# Fitting an antibody to a strand and a helix

How can one binder satisfy both the polar and the nonpolar groups of a mixed surface? This site on a DUF4102 domain-containing protein from Alphaproteobacteria sets a loop and strand bearing lysine and arginine beside a helix that mixes small hydrophobic residues with acids. Covering nonpolar atoms generally pays, but polar groups that lose their water need new partners.

Target sequence: MNRQFEIVGKSGARYRYTALEEDRFLPPAGANFVIARLTKEGPTVVYAGETDNLANQTWRKTLEKARETYRDAAVLTRLNVTRAVREAERVDLVAQHQPPLNG

Starting antibody Fv: VH: QVQLVQSGAEVKKPGASVKVSCKAFGYTFTDSIIHWVRQAPGQGLEWVGWIAPNSGDTRYAQKFQGRVTMTRDTSISTAYMELSRLRSDDTAVYYCARQDVEEPSGLDSWGQGTMVTVSS VL: DIQMTQSPSSVSASVGDRVTIACQASQYISIFVNWYQQRPGKAPQLLIYAASILQSGVPSRFSGSGSGTDFTLTINSLQPEDFATYYCQQFYDFPNTFGGGTKLEIK

The predicted pose of the binder on its target:
Amino acid sequence: MNRQFEIVGKSGARYRYTALEEDRFLPPAGANFVIARLTKEGPTVVYAGETDNLANQTWRKTLEKARETYRDAAVLTRLNVTRAVREAERVDLVAQHQPPLNG
Amino acid sequence: QVQLVQSGAEVKKPGASVKVSCKAFGYTFTDSIIHWVRQAPGQGLEWVGWIAPNSGDTRYAQKFQGRVTMTRDTSISTAYMELSRLRSDDTAVYYCARQDVEEPSGLDSWGQGTMVTVSS
Amino acid sequence: DIQMTQSPSSVSASVGDRVTIACQASQYISIFVNWYQQRPGKAPQLLIYAASILQSGVPSRFSGSGSGTDFTLTINSLQPEDFATYYCQQFYDFPNTFGGGTKLEIK
């Protein structure tokens, strides 16, 4: 049950993200991630980030913070091994969605 | 291999319109954004606008707003740029160029260019 | 609109030289800069995107760096085929403006 969502950047790039499932193995690999509300119209992005090691679960504190306001917030991930590309993608999503928790 | 093939050179009088085509080969046309960039003789590159073939969404530089229309026909993998009310300073080579949508990338494939000459 | 100021407007160099071309944005654009090479009579070709990522098939003597407003393209050990005009482009906001170009000429 790996739901996938398309999230569009300011550049017009269309990034495919996968909702993080409870029993899913988290590889020790680079990834972009978003914290989003999953609505019938699609995800509403509240945070966009990146990590060089998804297994470290660095998104967890941000998810907890998001859930103080958005109880239904979820994590979506997209593997991406190149730091420069992860940074470019993160900036692209922040510029488009202006997520309230980015800083 | 990605290839963009443009329509041939055009000579127009001031006040006329021109429509340039750009046919895409070697990739899924709707998995891209098509940009239009022009270059006047001996001058630099000027961004005109872009179209997303999947949705038909467009963005135009302010300078061309109201005179340019970008369209596409996904059944034949072709993008179009139409420029109206032509002036002599619209004389330029017009390029189409592809942006891959799977990552933030530059314009990684360019058409051969279409010379548009506006003269009385 | 974001202005992209390239310098120098032209440079003369010899085969084997190292050349650096600068591009400055009028506002913060993070790493969203592309670099293109244009040989006479040809369409531009992408060299570098996202400030520093080398496009597939581009020789490793090309490199890019910078973030924020100041960016550079460096060509190590110039080859005869490198004599061309080079353009930066910001890819951060619309319109996706180009720099004025730098013509690299043989000395």

Binder residues carry HC (heavy chain) or LC (light chain), and unprefixed residues belong to the target. Numbering runs sequentially along each chain. Every structure here, like every verdict on binding, comes from computation rather than measurement. Each round modifies the incumbent, the best design so far.

## The heavy chain around the target strand

Round 1. HC Asn54 hydrogen-bonds to Arg14, while HC Val101 lies against Ala13 and Arg14 and pairs with the latter backbone to backbone. What does HC N54Q/V101E do?

Prediction: The pair is predicted to weaken binding greatly, leaving no reliable bound arrangement. Glutamate may fit poorly where valine sat, even beside an arginine, but either replacement could be responsible.

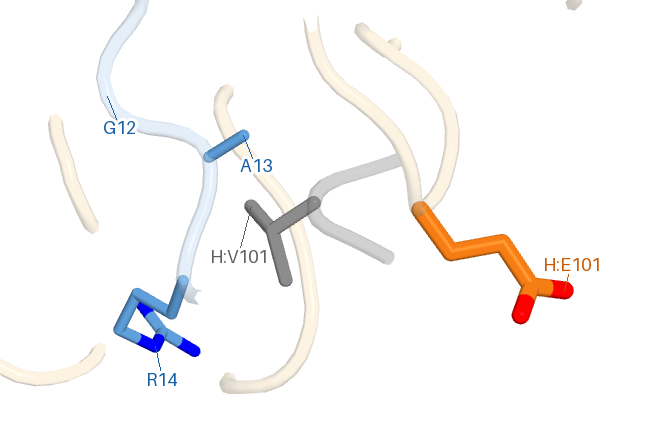
HC V101E overlaid on the incumbent's pose near Gly12, Ala13 and Arg14, with the old side chain gray, the new one orange and target residues blue. Dashes in these pictures mark polar contacts in a single prediction; the text goes by what most predictions agree on, which may be fewer bonds.

Round 2. HC Ala52, in CDR-H2, has no steady contact with the target. What happens with HC A52Y?

Prediction: Tyrosine is predicted to strengthen binding and is carried forward. It rests against Arg14, although the hydrogen bonds to that residue from HC Asn54 and the HC Thr30 backbone disappear, as does the packing of HC Val101 against Ala13. An aromatic face suits arginine's flat, charged group, which may outweigh those losses.

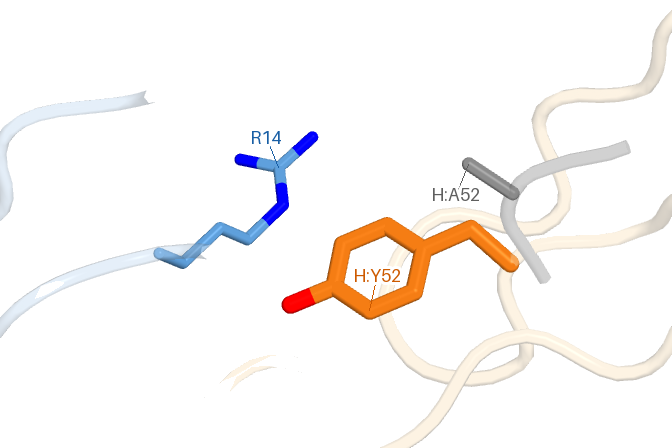
HC A52Y beside Arg14.

Round 3. HC Ile33 only grazes Gly12, and LC Phe91 brushes Lys10 and Ser11. How does HC I33Y with LC F91L fare?

Prediction: Together they are predicted to strengthen binding greatly, and both join the incumbent. HC Tyr33 covers Gly12 and hydrogen-bonds to its backbone and to Arg14, while LC Leu91 keeps the same faint contacts. The new bonds suggest that tyrosine contributes, though neither replacement is tested alone.

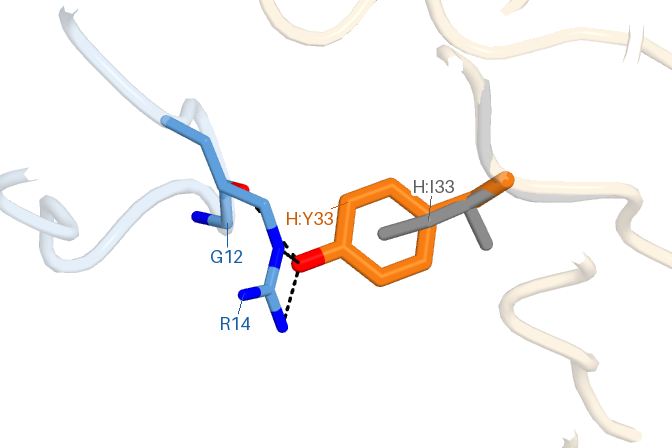
HC I33Y with Gly12 and Arg14.

## CDR-H3 and the surrounding loops

Round 4. HC Gln99 hydrogen-bonds to the Ser11 backbone, and HC Val101 meets Arg14 through packing and a backbone bond. What follows from HC Q99T/V101D?

Prediction: This combination is predicted to weaken binding sharply, and the binder cannot be placed with confidence. Threonine may be too short to reach Ser11, and aspartate may be a poor substitute for a nonpolar contact.

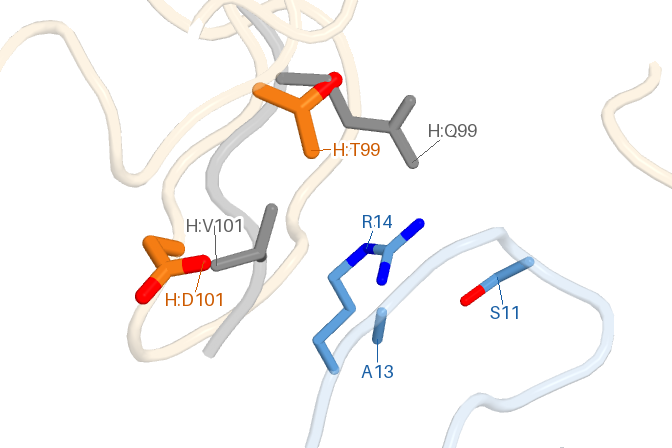
HC Q99T/V101D overlaid on the incumbent's pose near Ser11, Ala13 and Arg14.

Round 5. HC Glu103 lightly touches Ala13, Tyr15 and Val85, while LC Ile31 sits against Ala88 and Val91. What comes of HC E103P with LC I31V?

Prediction: They are predicted to weaken binding severely, with no dependable pose to inspect. Proline could distort CDR-H3, or the smaller valine could cover less of the helix.

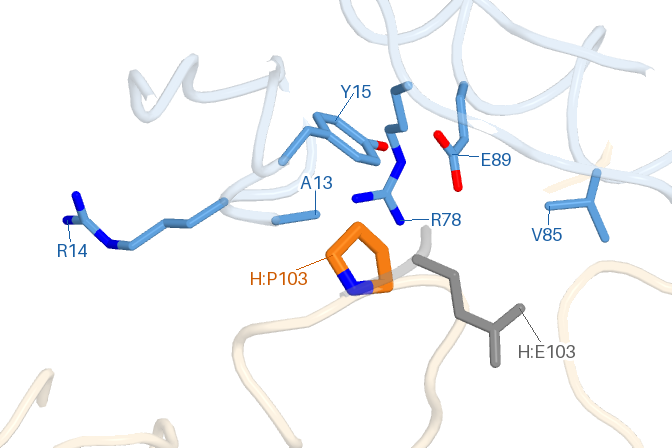
HC E103P among Ala13, Tyr15, Val85 and neighboring target residues.

Round 6. HC Val101 leans on Arg14 and shares a backbone hydrogen bond with it. What if HC G replaces it alone, as HC V101G?

Prediction: Removing this side chain is predicted to weaken binding greatly, and no convincing complex emerges. Glycine can still make backbone bonds, so valine probably supplies useful packing or restrains the loop.

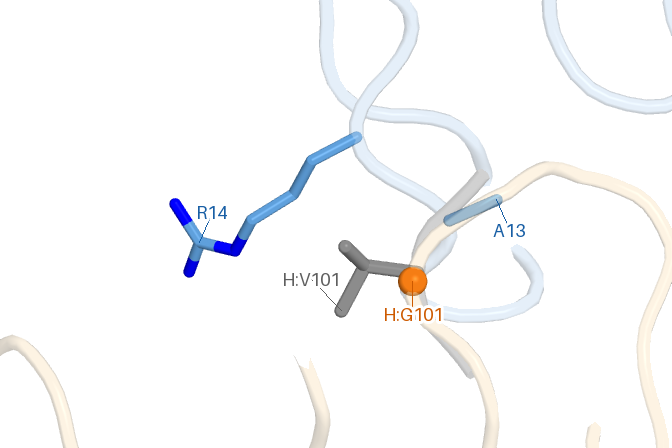
HC V101G overlaid on the incumbent's pose beside Ala13 and Arg14.

Round 7. HC Tyr33 bonds to Gly12 and Arg14, and LC Tyr92 lies along Lys10. What is the effect of HC Y33N with LC Y92R?

Prediction: The exchange is predicted to weaken binding substantially and leaves the pose uncertain. Asparagine lacks tyrosine's reach, and arginine brings positive charge near Lys10, so either might be at fault.

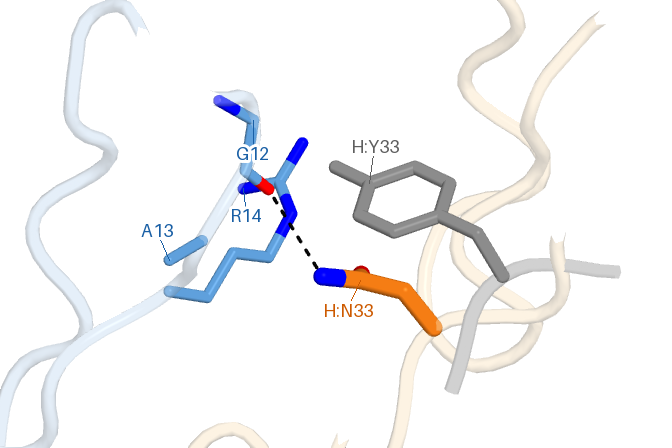
HC Y33N near Gly12, Ala13 and Arg14.

Round 8. HC Tyr52 rests on Arg14, while LC Phe32 spans Lys10, Ser11, Val91, Asp92 and Ala95. How does the interface respond to HC Y52W with LC F32Y?

Prediction: Although both residues stay aromatic, the pair is predicted to weaken binding greatly. Without a trustworthy pose, crowding by the larger ring system or the added hydroxyl remains a guess.

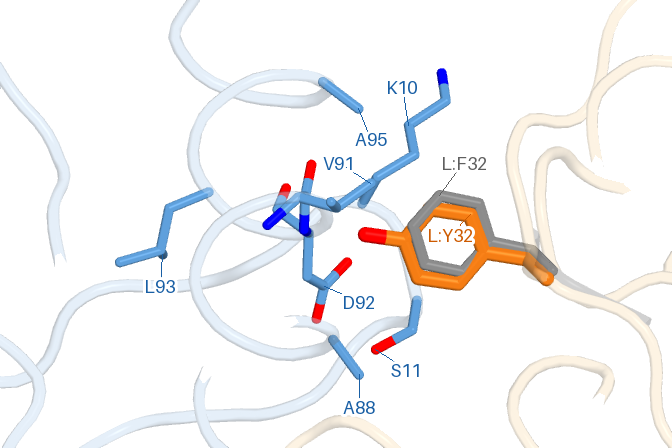
LC F32Y overlaid on the incumbent's pose amid target residues including Lys10, Ser11, Val91, Asp92 and Ala95.

Round 9. Neither HC Asp100 nor LC Asn96 contacts the target steadily. What does HC D100Y with LC N96L bring?

Prediction: These replacements are predicted to strengthen binding, and both are kept. Neither new residue makes steady target contact, but HC Glu103 now packs against Val85, HC Pro104 against Asp92 and LC Leu91 against Ser11. The benefit seems indirect, perhaps arising from how the loops settle.

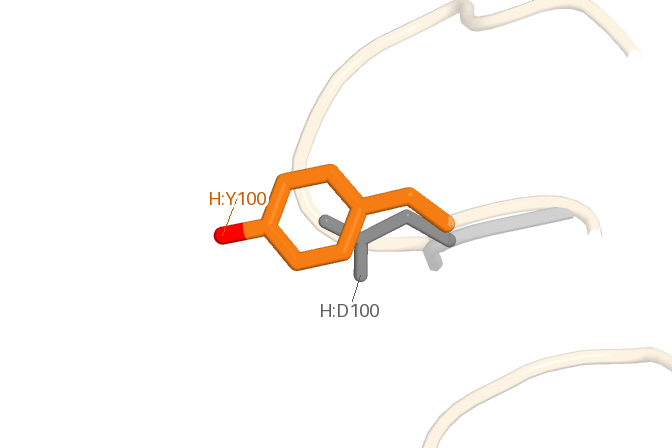
HC D100Y, with no target residue close enough to draw.

## The contacts at Arg14 and Ser11

Round 10. HC Tyr52 still lies against Arg14. What does HC Y52I do?

Prediction: Isoleucine is predicted to weaken binding sharply. It makes no steady contact, the pose shifts, and HC Glu103 and LC Leu91 lose their packing on Val85 and Ser11, respectively. Tyrosine outperforms both alanine and isoleucine, suggesting that its reach and flat ring matter more than hydrophobicity alone.

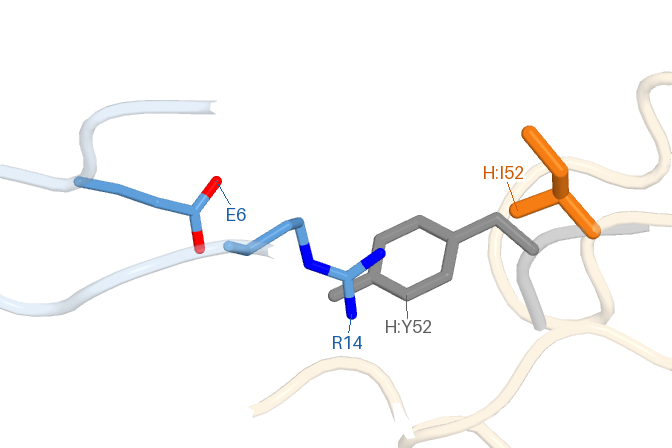
HC Y52I with Glu6 and Arg14.

Round 11. HC Gln99 bonds to the Ser11 backbone, and HC Val101 engages Arg14. Where does HC Q99R/V101G lead?

Prediction: It is predicted to weaken binding greatly, despite added polar contacts. HC Arg99 keeps the backbone bond and adds another bond and packing at Ser11, HC Gly101 keeps its backbone pairing, and HC Glu102 gains a salt bridge to Arg78. However, packing is lost between HC position 101 and Arg14, between HC Pro104 and Asp92, and from LC Phe32 to Lys10 and Ala95. Given round 6, losing valine could suffice to explain the result.

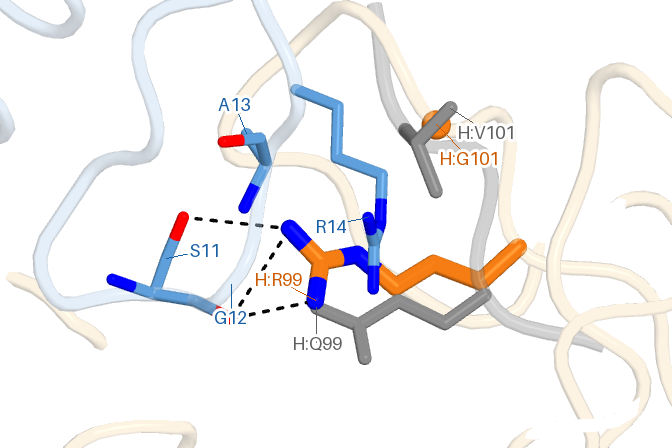
HC Q99R/V101G alongside Ser11, Gly12, Ala13 and Arg14.

Round 12. With HC Gln99 bonded to the Ser11 backbone, what happens under HC Q99T alone?

Prediction: This single replacement is predicted to weaken binding severely. Threonine has no steady contact, and the packing of HC Glu103 on Val85 and HC Pro104 on Asp92 disappears. HC Glu102 gains the Arg78 salt bridge and HC Pro104 meets Glu89, apparently without compensating. The position probably needs a longer polar side chain.

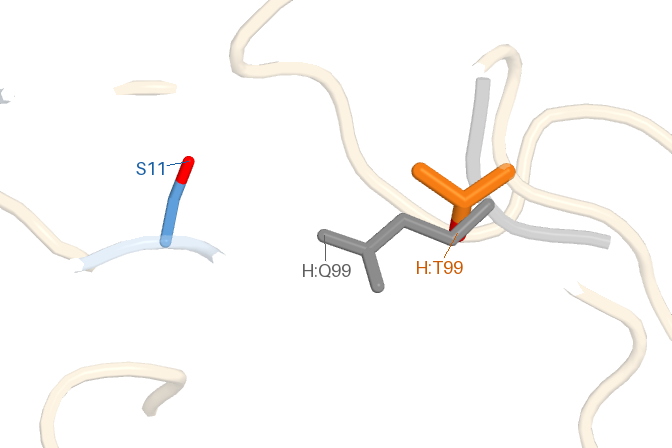
HC Q99T beside Ser11.

## The light chain on the helix

Round 13. LC Ile53, in CDR-L2, covers Ala84 and Val85. How does its isomer fare in LC I53L?

Prediction: Leucine is predicted to weaken binding. It touches the same residues, but HC Glu103 loses its packing on Val85 and HC Pro104 on Asp92. Its own contacts do not explain the decline, though different branching may alter how the helix sits against CDR-H3.

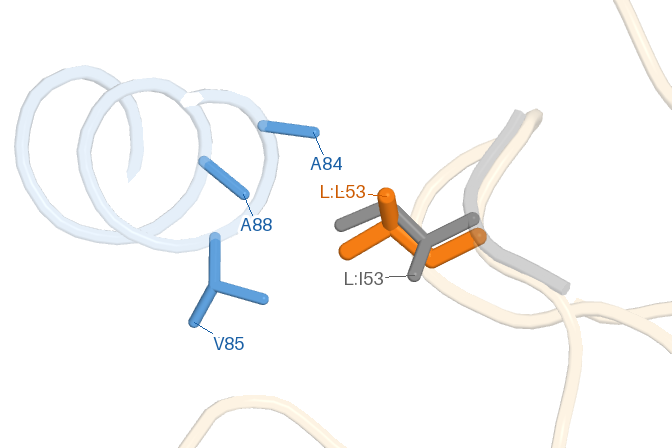
LC I53L with Ala84, Val85 and Ala88.

Round 14. The HC Glu102 backbone hydrogen-bonds to Arg78, and LC Ile53 rests on Ala84 and Val85. What results from HC E102R with LC I53W?

Prediction: The two are predicted to weaken binding greatly, yielding no credible pose. The new arginine might repel Arg78, and tryptophan might crowd the helix.

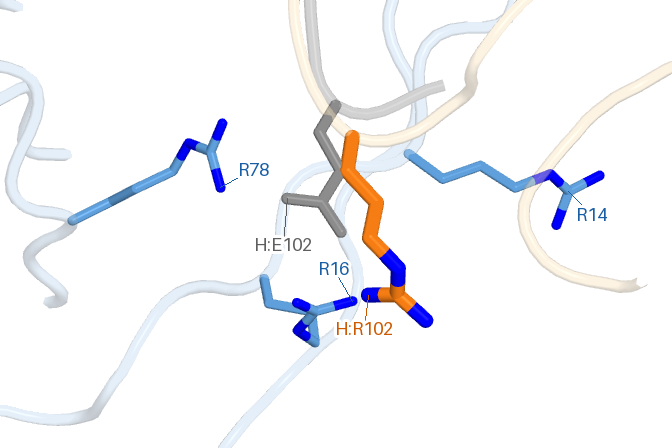
HC E102R overlaid on the incumbent's pose near Arg14, Arg16 and Arg78.

Round 15. LC Ile53 again starts against Ala84 and Val85. What about LC I53E?

Prediction: Glutamate is predicted to weaken binding sharply. It makes no steady contact, while HC Glu103 loses its packing on Val85 and HC Pro104 on Ala88 and Asp92. A carboxylate likely suits this nonpolar patch poorly.

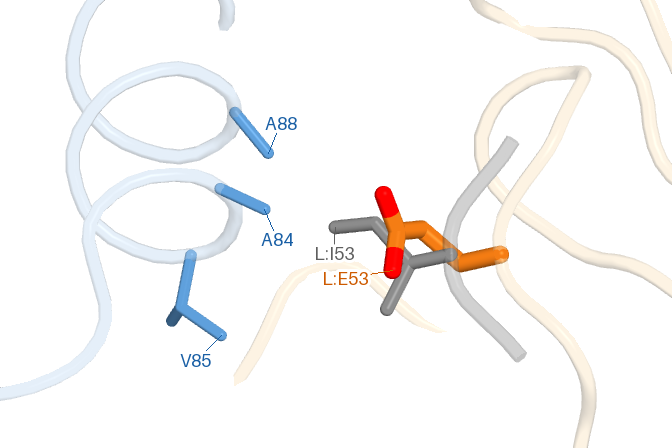
LC I53E beside Ala84, Val85 and Ala88.

## The whole interface

The best design carries HC I33Y/A52Y/D100Y and LC F91L/N96L. Together these are predicted to strengthen binding greatly over the start, with a confidently modelled interface.

Final sequence: VH: QVQLVQSGAEVKKPGASVKVSCKAFGYTFTDSYIHWVRQAPGQGLEWVGWIYPNSGDTRYAQKFQGRVTMTRDTSISTAYMELSRLRSDDTAVYYCARQYVEEPSGLDSWGQGTMVTVSS VL: DIQMTQSPSSVSASVGDRVTIACQASQYISIFVNWYQQRPGKAPQLLIYAASILQSGVPSRFSGSGSGTDFTLTINSLQPEDFATYYCQQLYDFPLTFGGGTKLEIK

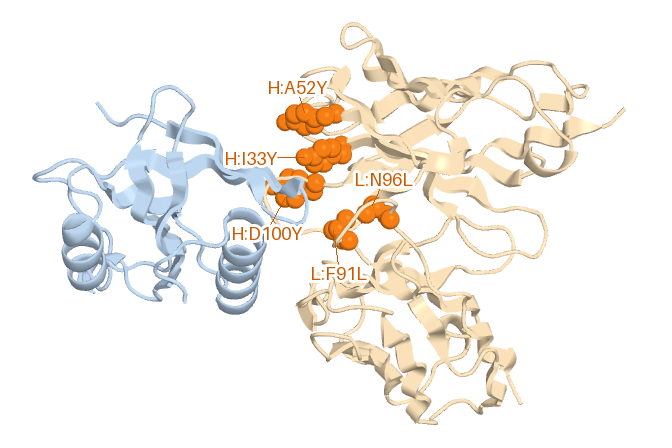
The final complex, with the target pale blue, the binder pale orange and side chains that differ from the start as orange spheres.

Along the target's loop and strand, the predictions favor HC Tyr33 and HC Tyr52 around Arg14, HC Gln99 reaching the Ser11 backbone, and compact, nonpolar HC Val101 pairing with the strand. LC Leu91 lies against Ser11, LC Tyr92 meets Lys10 through packing and a backbone bond, and the HC Glu102 backbone holds Arg78.

On the helix, they favor fitted, largely nonpolar packing: LC Ile53 on Ala84 and Val85, LC Ile31 on Ala88 and Val91, and LC Phe32 and HC Pro104 bridging to the loop and strand. HC Tyr100 and LC Leu96 appear to help as a pair without steady contacts of their own.

The predictions argue against shortening HC Gln99, stripping HC Val101 of its side chain, removing the ring of HC Tyr52, or changing the branching or charge of LC Ile53. Extra polar contacts appear to be a poor trade when they come at the cost of packing across the site.